# Designing a minibinder for a Rhizobium ABA sandwich protein

The target is a phage ABA sandwich domain-containing protein from Rhizobium, possibly a single domain of it. The site consists mainly of beta strands, with neighbouring loops and part of a helix.

Target sequence: MTIEDIIETLEKTDMPDGRIDAFITCAFLLKQLRPAEPTDFDGPHDYMPSSIRSQHGFLMARPFTHDVNHAIDLCREVRPDAVWHLARGRQTSDDWLYGAQLREIEDGENVLGEAESNHAALALTLAALRAHVAAG

Starting 84-residue binder: MTDEELREEVLEEIREELKGVRPPVRGVLIDFDPDPDDPDSLGSITYFDENGEELLTVKNAALVNKAHRKYAFSELSKIIAEKD

Structure prediction before any mutation:
């Protein structure tokens, strides 16, 4: 699964996703490992979408799409030359809209990546992934 | 008051708010949800350092005025660049 495939999936679902977290963790932090497949487990009820296959068992993915602090860490990992921005407002009494942007420290009008989502961690994660792809 | 005059006033307020902040700003949270128990509430801005630790929260910041939401990130980024 490419970074572009990850972005497209998150755009379509607009939901935190443990399987996607596993792909992101492997792409940036555990490059020799792969997300676990259902066939790596003894039965289908043992499958954990956020798990990563290692030589000695399973590791848990970092919850980038679920946890804002992990999403902030991703922003720093991908673009250490950026300031992350997060804005939020209510669409309804129960719904939030989050806007995320990574802006270049040396040129703050330069938007390196941006996203909107109903979930804060997802907005930041998408903005970071888009900034990564734009950098080449 | 023109949009440009209001924009410059907001920028000057942000500069003054950040005057004593020592670590470089590396993250910003702008909360446009006003406090329903405060009739003058404009929302808030929180500034973060490179470790994601809070440096300052400004309540009822002029920058969170509804008319200027679309410019909020650009305006803050200019001041952050100036401090570096």
């Amino acid at each position: 699964m490419t970074i572009e495939d990850i972005i497209e999936t998150l755009e379509k679902t607009d939901m935190p996703d443990g399987r996607i977290d596993a792909f992101i963790t492997c792409a940036f932090l555990l490059k020799q490992l792969r997300p676990a497949e259902p066939t790596d487990f003894d039965g289908p009820h043992d499958y954990m979408p956020s798990s990563i296959r290692s030589q000695h068992g399973f590791l848990m993915a970092r919850p980038f799409t679920h946890d804002v602090n992990h999403a902030i860490d991703l922003c720093r990992e991908v673009r250490p030359d950026a300031v992350w921005h997060l804005a939020r407002g209510r669409q309804t009494s129960d719904d939030w809209l989050y806007g995320a942007q990574l802006r270049e420290i040396e040129d703050g009008e330069n938007v390196l990546g941006e996203a909107e989502s109903n979930h804060a961690a997802l907005a930041l994660t998408l903005a970071a992934l888009r900034a990564h792809v734009a950098a080449g | 008051m023109t949009d440009e005059e209001l924009r410059e006033e907001v920028l000057e307020e942000i500069r003054e708010e950040l005057k004593g902040v020592r670590p470089p700003v590396r993250g910003v949270l702008i909360d446009f949800d006003p406090d329903p128990d405060d009739p003058d509430s404009l929302g808030s801005i929180t500034y973060f350092d490179e470790n994601g630790e809070e440096l300052l929260t400004v309540k009822n910041a002029a920058l969170v005025n509804k008319a200027h939401r679309k410019y909020a990130f650009s305006e803050l980024s200019k001041i952050i660049a100036e401090k570096d």

The binder's first strand pairs with the backbone of target Trp84, Leu86 and Arg88, while its second helix lies across target His85. All structures and outcomes here are computed predictions about the interface, not measurements. Every change is made in the binder, and each mutant is compared with the working design, the best so far.

## Mutant 1

Q: Val28 and Ser77 both touch target His85. What happens with isoleucine in place of Val28 and tyrosine in place of Ser77?

A: Predicted affinity decreases. Both new side chains reach target Val83, which binder Ile80 loses, suggesting crowding.

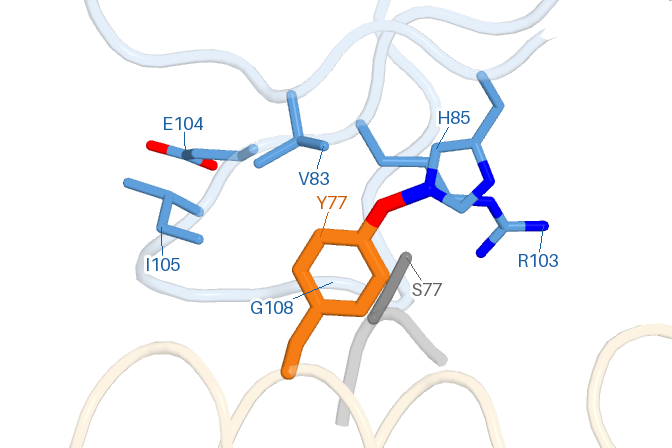
Tyrosine in place of Ser77, with the old side chain gray, the new one orange, and target residues including Val83, His85 and Arg103 blue. Dashes in these pictures mark polar contacts in a single prediction; a bond that most other predictions lack is treated as absent in the text.

## Mutant 2

Q: First-strand Gly27 grazes target Val83 and Trp84, while helical Leu76 has no steady partner. What about leucine in place of Gly27 and arginine in place of Leu76?

A: The pair is predicted to be severely damaging. No reliable pose emerges, perhaps because bulk at position 27 obstructs strand pairing.

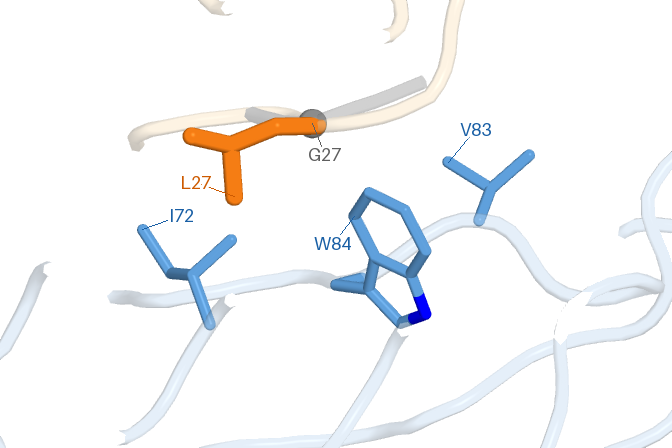
Leucine in place of Gly27, near target Ile72, Val83 and Trp84.

## Mutant 3

Q: Val28 rests on target His85, and Lys78 forms a salt bridge with target Glu109. How do tyrosine in place of Val28 and histidine in place of Lys78 fare?

A: This mutant is predicted to bind much more weakly. Tyr28 adds target Val83, and His78 hydrogen-bonds to target Gly108's backbone, but these may not repay the lost charge pair.

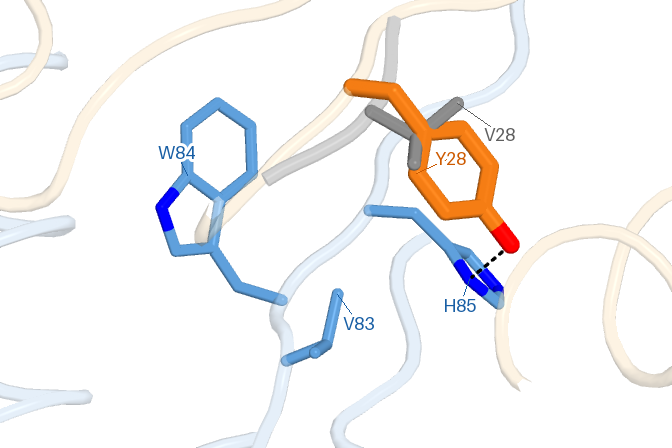
Tyrosine in place of Val28, beside target Val83, Trp84 and His85.

## Mutant 4

Q: Val28 and second-strand Phe48 cover target His85 and Trp84, respectively. What follows from asparagine in place of Val28 and serine in place of Phe48?

A: Predicted affinity decreases sharply, and the binder's placement becomes uncertain. Two small polar groups probably shield these rings poorly.

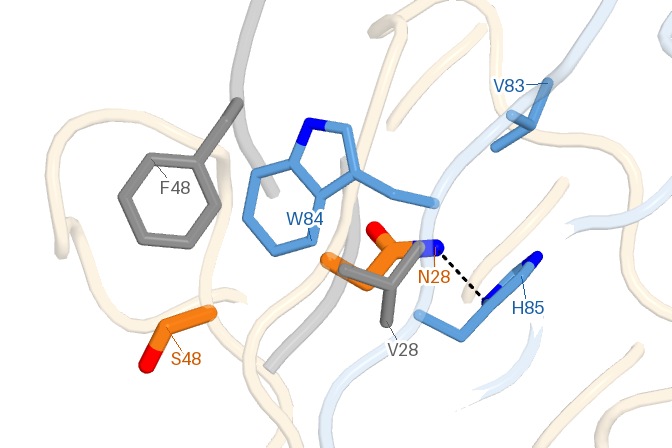
Asparagine in place of Val28 and serine in place of Phe48, near target Trp84 and His85.

## Mutant 5

Q: Leu29 touches target Leu86, while loop residue Asp33 touches target Trp96 and pairs with target Arg90. What about arginine in place of Leu29 and phenylalanine in place of Asp33?

A: They are predicted to destabilize the complex greatly. Arg29 keeps Leu86 and Phe33 meets target Gly89 and Arg90, but the salt bridge disappears. The binder also shifts, loosening its Phe73 packing. Both losses may contribute.

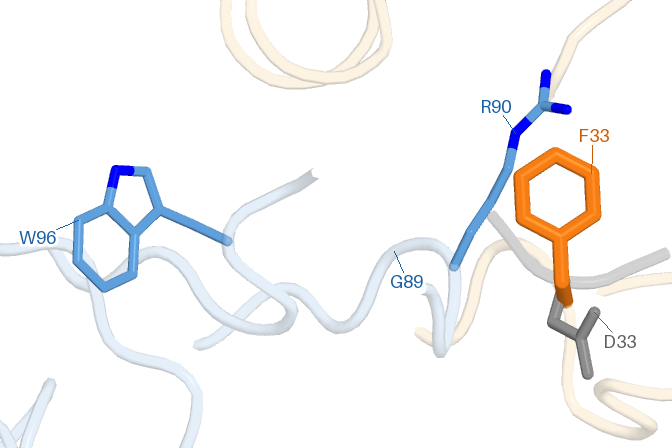
Phenylalanine in place of Asp33, beside target Gly89, Arg90 and Trp96.

## Mutant 6

Q: Phe48 touches target Trp84, Glu50's backbone bonds to target Arg76, and helical Phe73 spans target His85, Leu86, Ala87, Gln101 and Arg103. What happens with lysine in place of both Phe48 and Glu50, and valine in place of Phe73?

A: The mutant scores far below the working design, with no dependable pose. Valine is plausibly too short to cover the ring's broad patch.

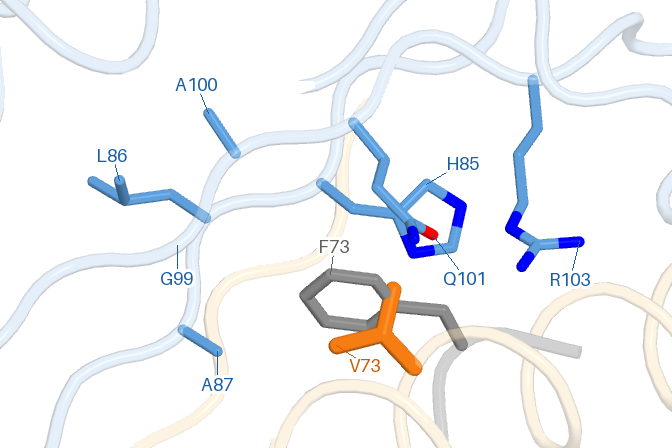
Valine in place of Phe73, facing target His85, Ala87, Gln101 and Arg103.

## Mutant 7

Q: Gly27 brushes target Trp84, Glu50 bonds to target Arg76, and Ser74 skims target Arg103 and Glu109. How do proline in place of Gly27, histidine in place of Glu50 and valine in place of Ser74 fare?

A: Together they are predicted to be highly damaging, leaving the pose unresolved. Proline's rigid backbone may distort the pairing strand.

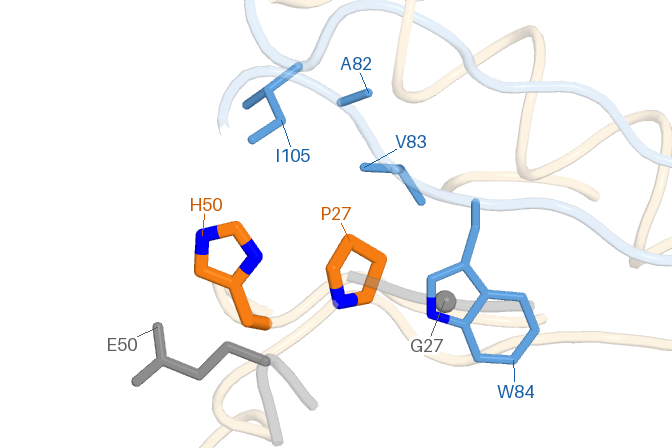
Proline in place of Gly27 and histidine in place of Glu50, overlaid on the earlier pose near target Val83, Trp84 and Ile105.

## Mutant 8

Q: Leu29 and Ile30 lie against target Leu86 and Ala87, respectively. What about phenylalanine in place of Leu29 and valine in place of Ile30?

A: Predicted affinity increases, and both changes enter the working design. Phe29 additionally reaches target Arg88, while Val30 keeps isoleucine's contacts. The smaller valine may fit more comfortably, though neither change is tested alone.

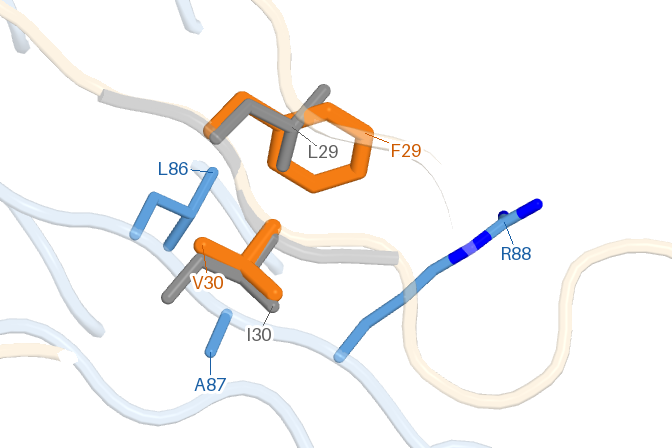
Phenylalanine in place of Leu29 and valine in place of Ile30, along target Leu86, Ala87 and Arg88.

## Mutant 9

Q: Asp31 forms a salt bridge with target Arg88, Phe32 touches target Ala87 and Arg88, and Phe73 covers the patch around target His85. What follows from alanine in place of Asp31, histidine in place of Phe32 and valine in place of Phe73?

A: Binding is predicted to be far weaker, and no trustworthy arrangement appears. Removing a charge pair and aromatic packing together probably costs too much.

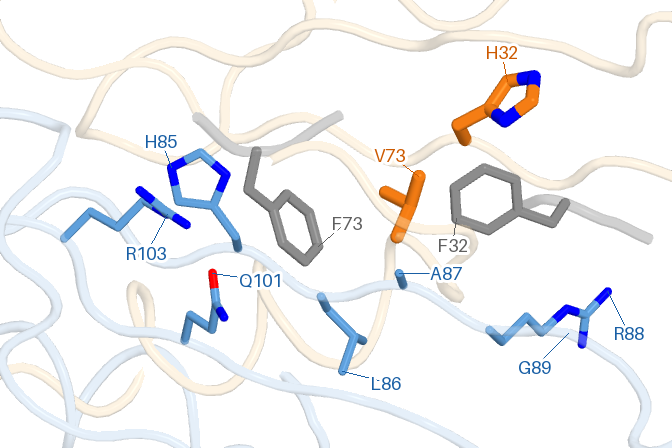
Valine in place of Phe73 and histidine in place of Phe32, overlaid on the earlier pose near target His85, Ala87 and Arg88.

## Mutant 10

Q: First-helix Glu17 and loop residues Pro24 and Leu63 lack steady target partners. What happens with arginine in place of Glu17, lysine in place of Pro24 and glutamate in place of Leu63?

A: The trio is predicted to be advantageous and is carried forward. None engages the target, although binder Arg26 gains a hydrogen bond to target Trp84 and binder Ser77 settles against target His85. The benefit is presumably indirect.

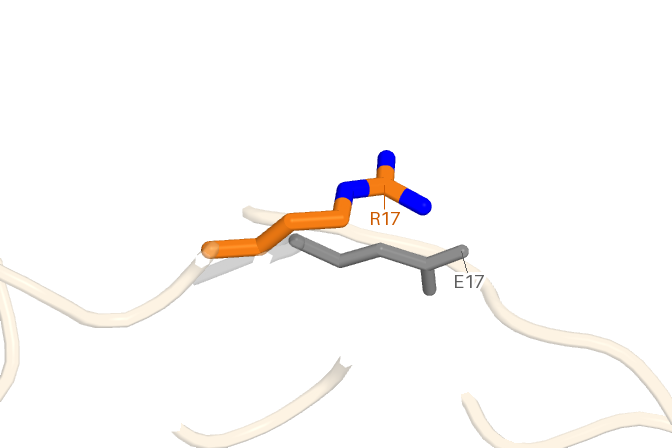
Arginine in place of Glu17, with no target residue close enough to draw.

## Mutant 11

Q: Phe29 touches target Leu86 and Arg88, and Asp31 pairs with that arginine. What about glutamate in place of each?

A: The changes are predicted to be tolerated, without gain, and are not kept. Glu29 only grazes Leu86, while Glu31 preserves the salt bridge. The ring at position 29 therefore seems dispensable.

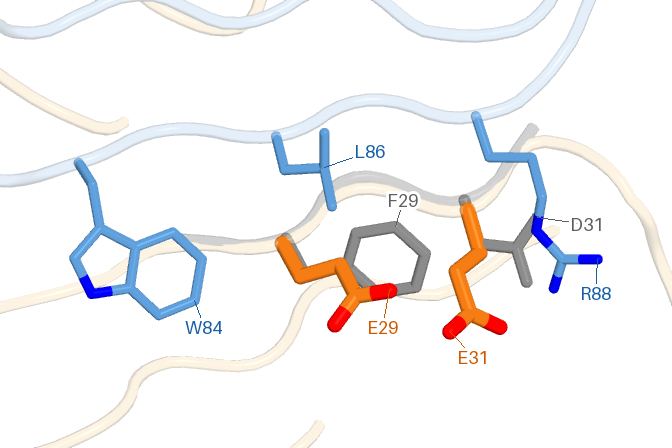
Glutamate in place of Phe29 and Asp31, near target Trp84, Leu86 and Arg88.

## Mutant 12

Q: Phe32 contacts target Arg88, and helical Ile80 contacts target Val83. How do isoleucine in place of Phe32 and phenylalanine in place of Ile80 fare?

A: They are predicted to destabilize the complex. Ile32 keeps Arg88, but Phe80 moves to target His85, and binder Asp33 loses its salt bridge with target Arg90. New hydrogen bonds elsewhere apparently fail to compensate.

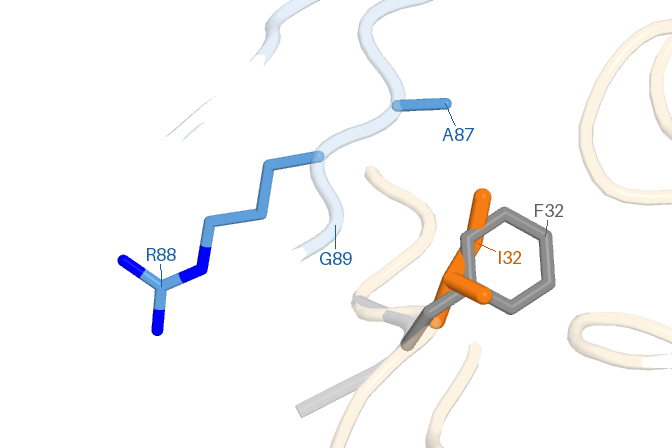
Isoleucine in place of Phe32, beside target Ala87, Arg88 and Gly89.

## Mutant 13

Q: Val30 sits on target Ala87, while Leu76 makes no lasting contact. What follows from isoleucine in place of each?

A: This mutant scores below the working design. Ile30 keeps valine's contacts, Ile76 brushes target His85, and binder Ser77 stops packing there. Position 30 may prefer less bulk, but either change could be responsible.

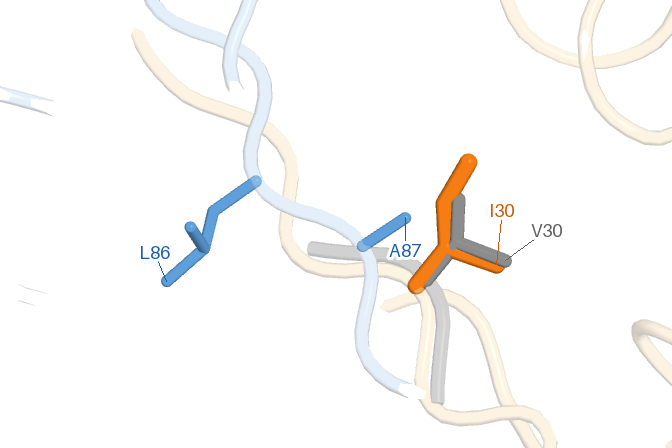
Isoleucine in place of Val30, beside target Leu86 and Ala87.

## Mutant 14

Q: Phe29 covers target Leu86 and Arg88, and Phe48 covers target Trp84. What happens with arginine in place of Phe29 and glutamate in place of Phe48?

A: Predicted affinity is about unchanged, so the working design stays. Both new side chains lie against Trp84, suggesting that their carbon stems can substitute for aromatic packing.

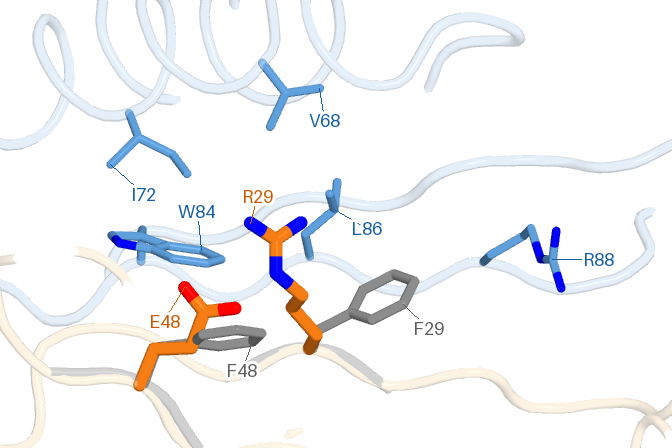
Arginine in place of Phe29 and glutamate in place of Phe48, near target Trp84, Leu86 and Arg88.

## Mutant 15

Q: Val30 touches target Ala87, and helical Tyr71 touches target Gly99 and Glu116. What about tyrosine in place of Val30 and leucine in place of Tyr71?

A: The mutant is predicted to bind more weakly. Tyr30 gains a hydrogen bond to target His85, but Leu71 has no steady partner, and binder Phe73 and Ser77 lose some packing. The new ring may crowd the helix.

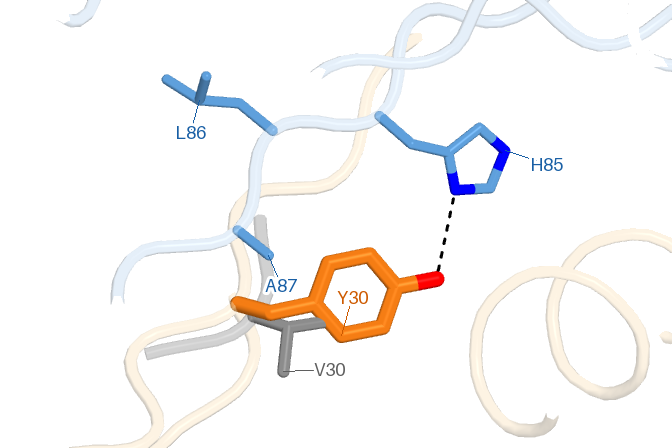
Tyrosine in place of Val30, beside target His85, Leu86 and Ala87.

## Mutant 16

Q: Neither second-strand Tyr47 nor loop residue Asn65 consistently touches the target. How does phenylalanine in place of each fare?

A: The pair is predicted to stabilize the complex and joins the working design. Neither ring engages the target. Binder Lys83 gains a salt bridge with target Glu106, while binder Ser77 loses packing on target His85. Direct contacts do not explain the gain.

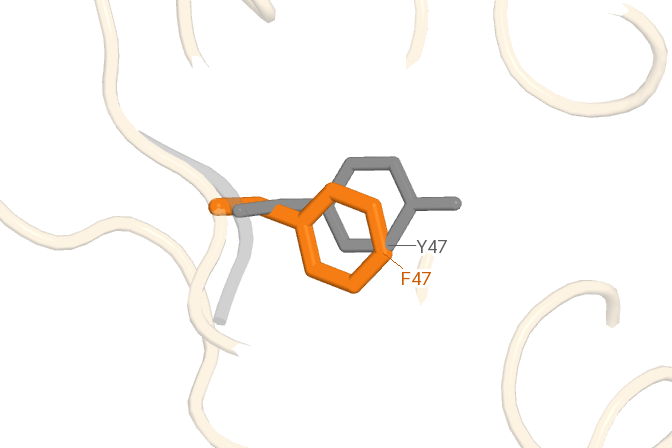
Phenylalanine in place of Tyr47, with no target residue near enough to show.

## Mutant 17

Q: Ser77 hydrogen-bonds to target His85 and touches target Gly108, while Lys78 pairs with target Glu109. What follows from tyrosine in place of Ser77 and histidine in place of Lys78?

A: Predicted affinity decreases. Tyr77 bonds to Glu109 instead of His85, His78 has no steady contact, and binder Lys83 loses target Glu106. The missing salt bridges are a likely cause.

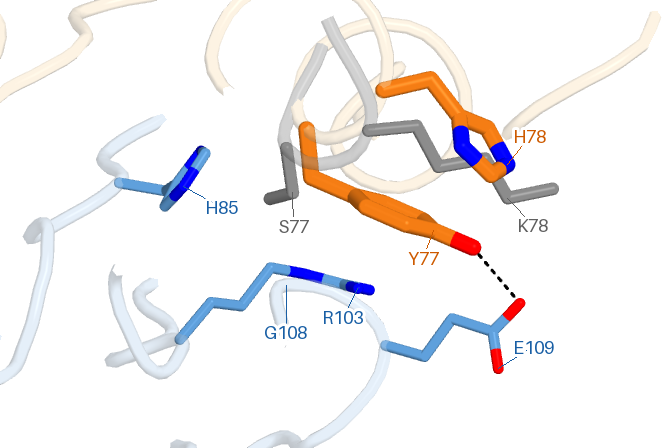
Tyrosine in place of Ser77 and histidine in place of Lys78, near target His85, Gly108 and Glu109.

## What this target wants

Mutant 16 is the best design overall, scoring far above the start with a confidently predicted interface. It carries Arg17, Lys24, Phe29, Val30, Phe47, Glu63 and Phe65.

Final sequence: MTDEELREEVLEEIRERLKGVRPKVRGVFVDFDPDPDDPDSLGSITFFDENGEELLTVKNAAEVFKAHRKYAFSELSKIIAEKD

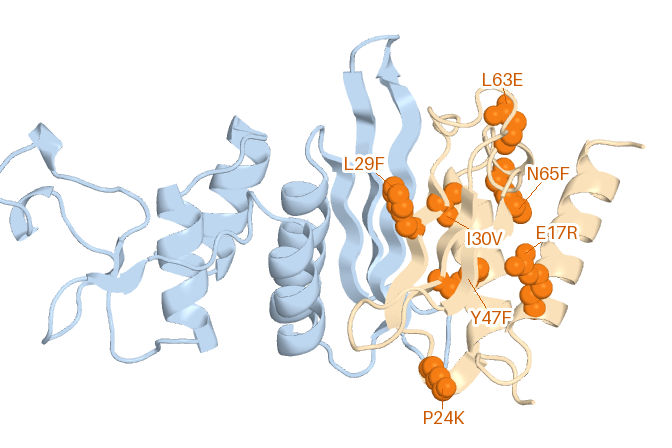
The final complex, with the target pale blue, the binder pale orange and side chains that differ from the start as orange spheres.

The predictions favor a binder that extends the target's sheet, with the backbone of residues 26, 28, 30 and 32 bonding to target Trp84, Leu86 and Arg88. Compact side chains suit this strand: glycine at 27 and valine at 28 and 30. On the binder's second helix, they favor a broad aromatic at 73, a small hydrogen-bonding residue at 77 and an aliphatic one at 80.

Complementary charges surround this core. Binder Asp31 and Asp33 meet target Arg88 and Arg90, while binder Lys70, Lys78 and Lys83 meet target Glu114, Glu109 and Glu106, respectively. Binder positions 29 and 48 accept charged residues in some combinations, glutamate serves at 31, and changes outside the interface can help.

The predictions disfavor bulk or proline at 27, larger residues at 28, 30 and 77, valine at 73, and lost salt bridges. Because every mutant combines changes, these single-position preferences remain inferences.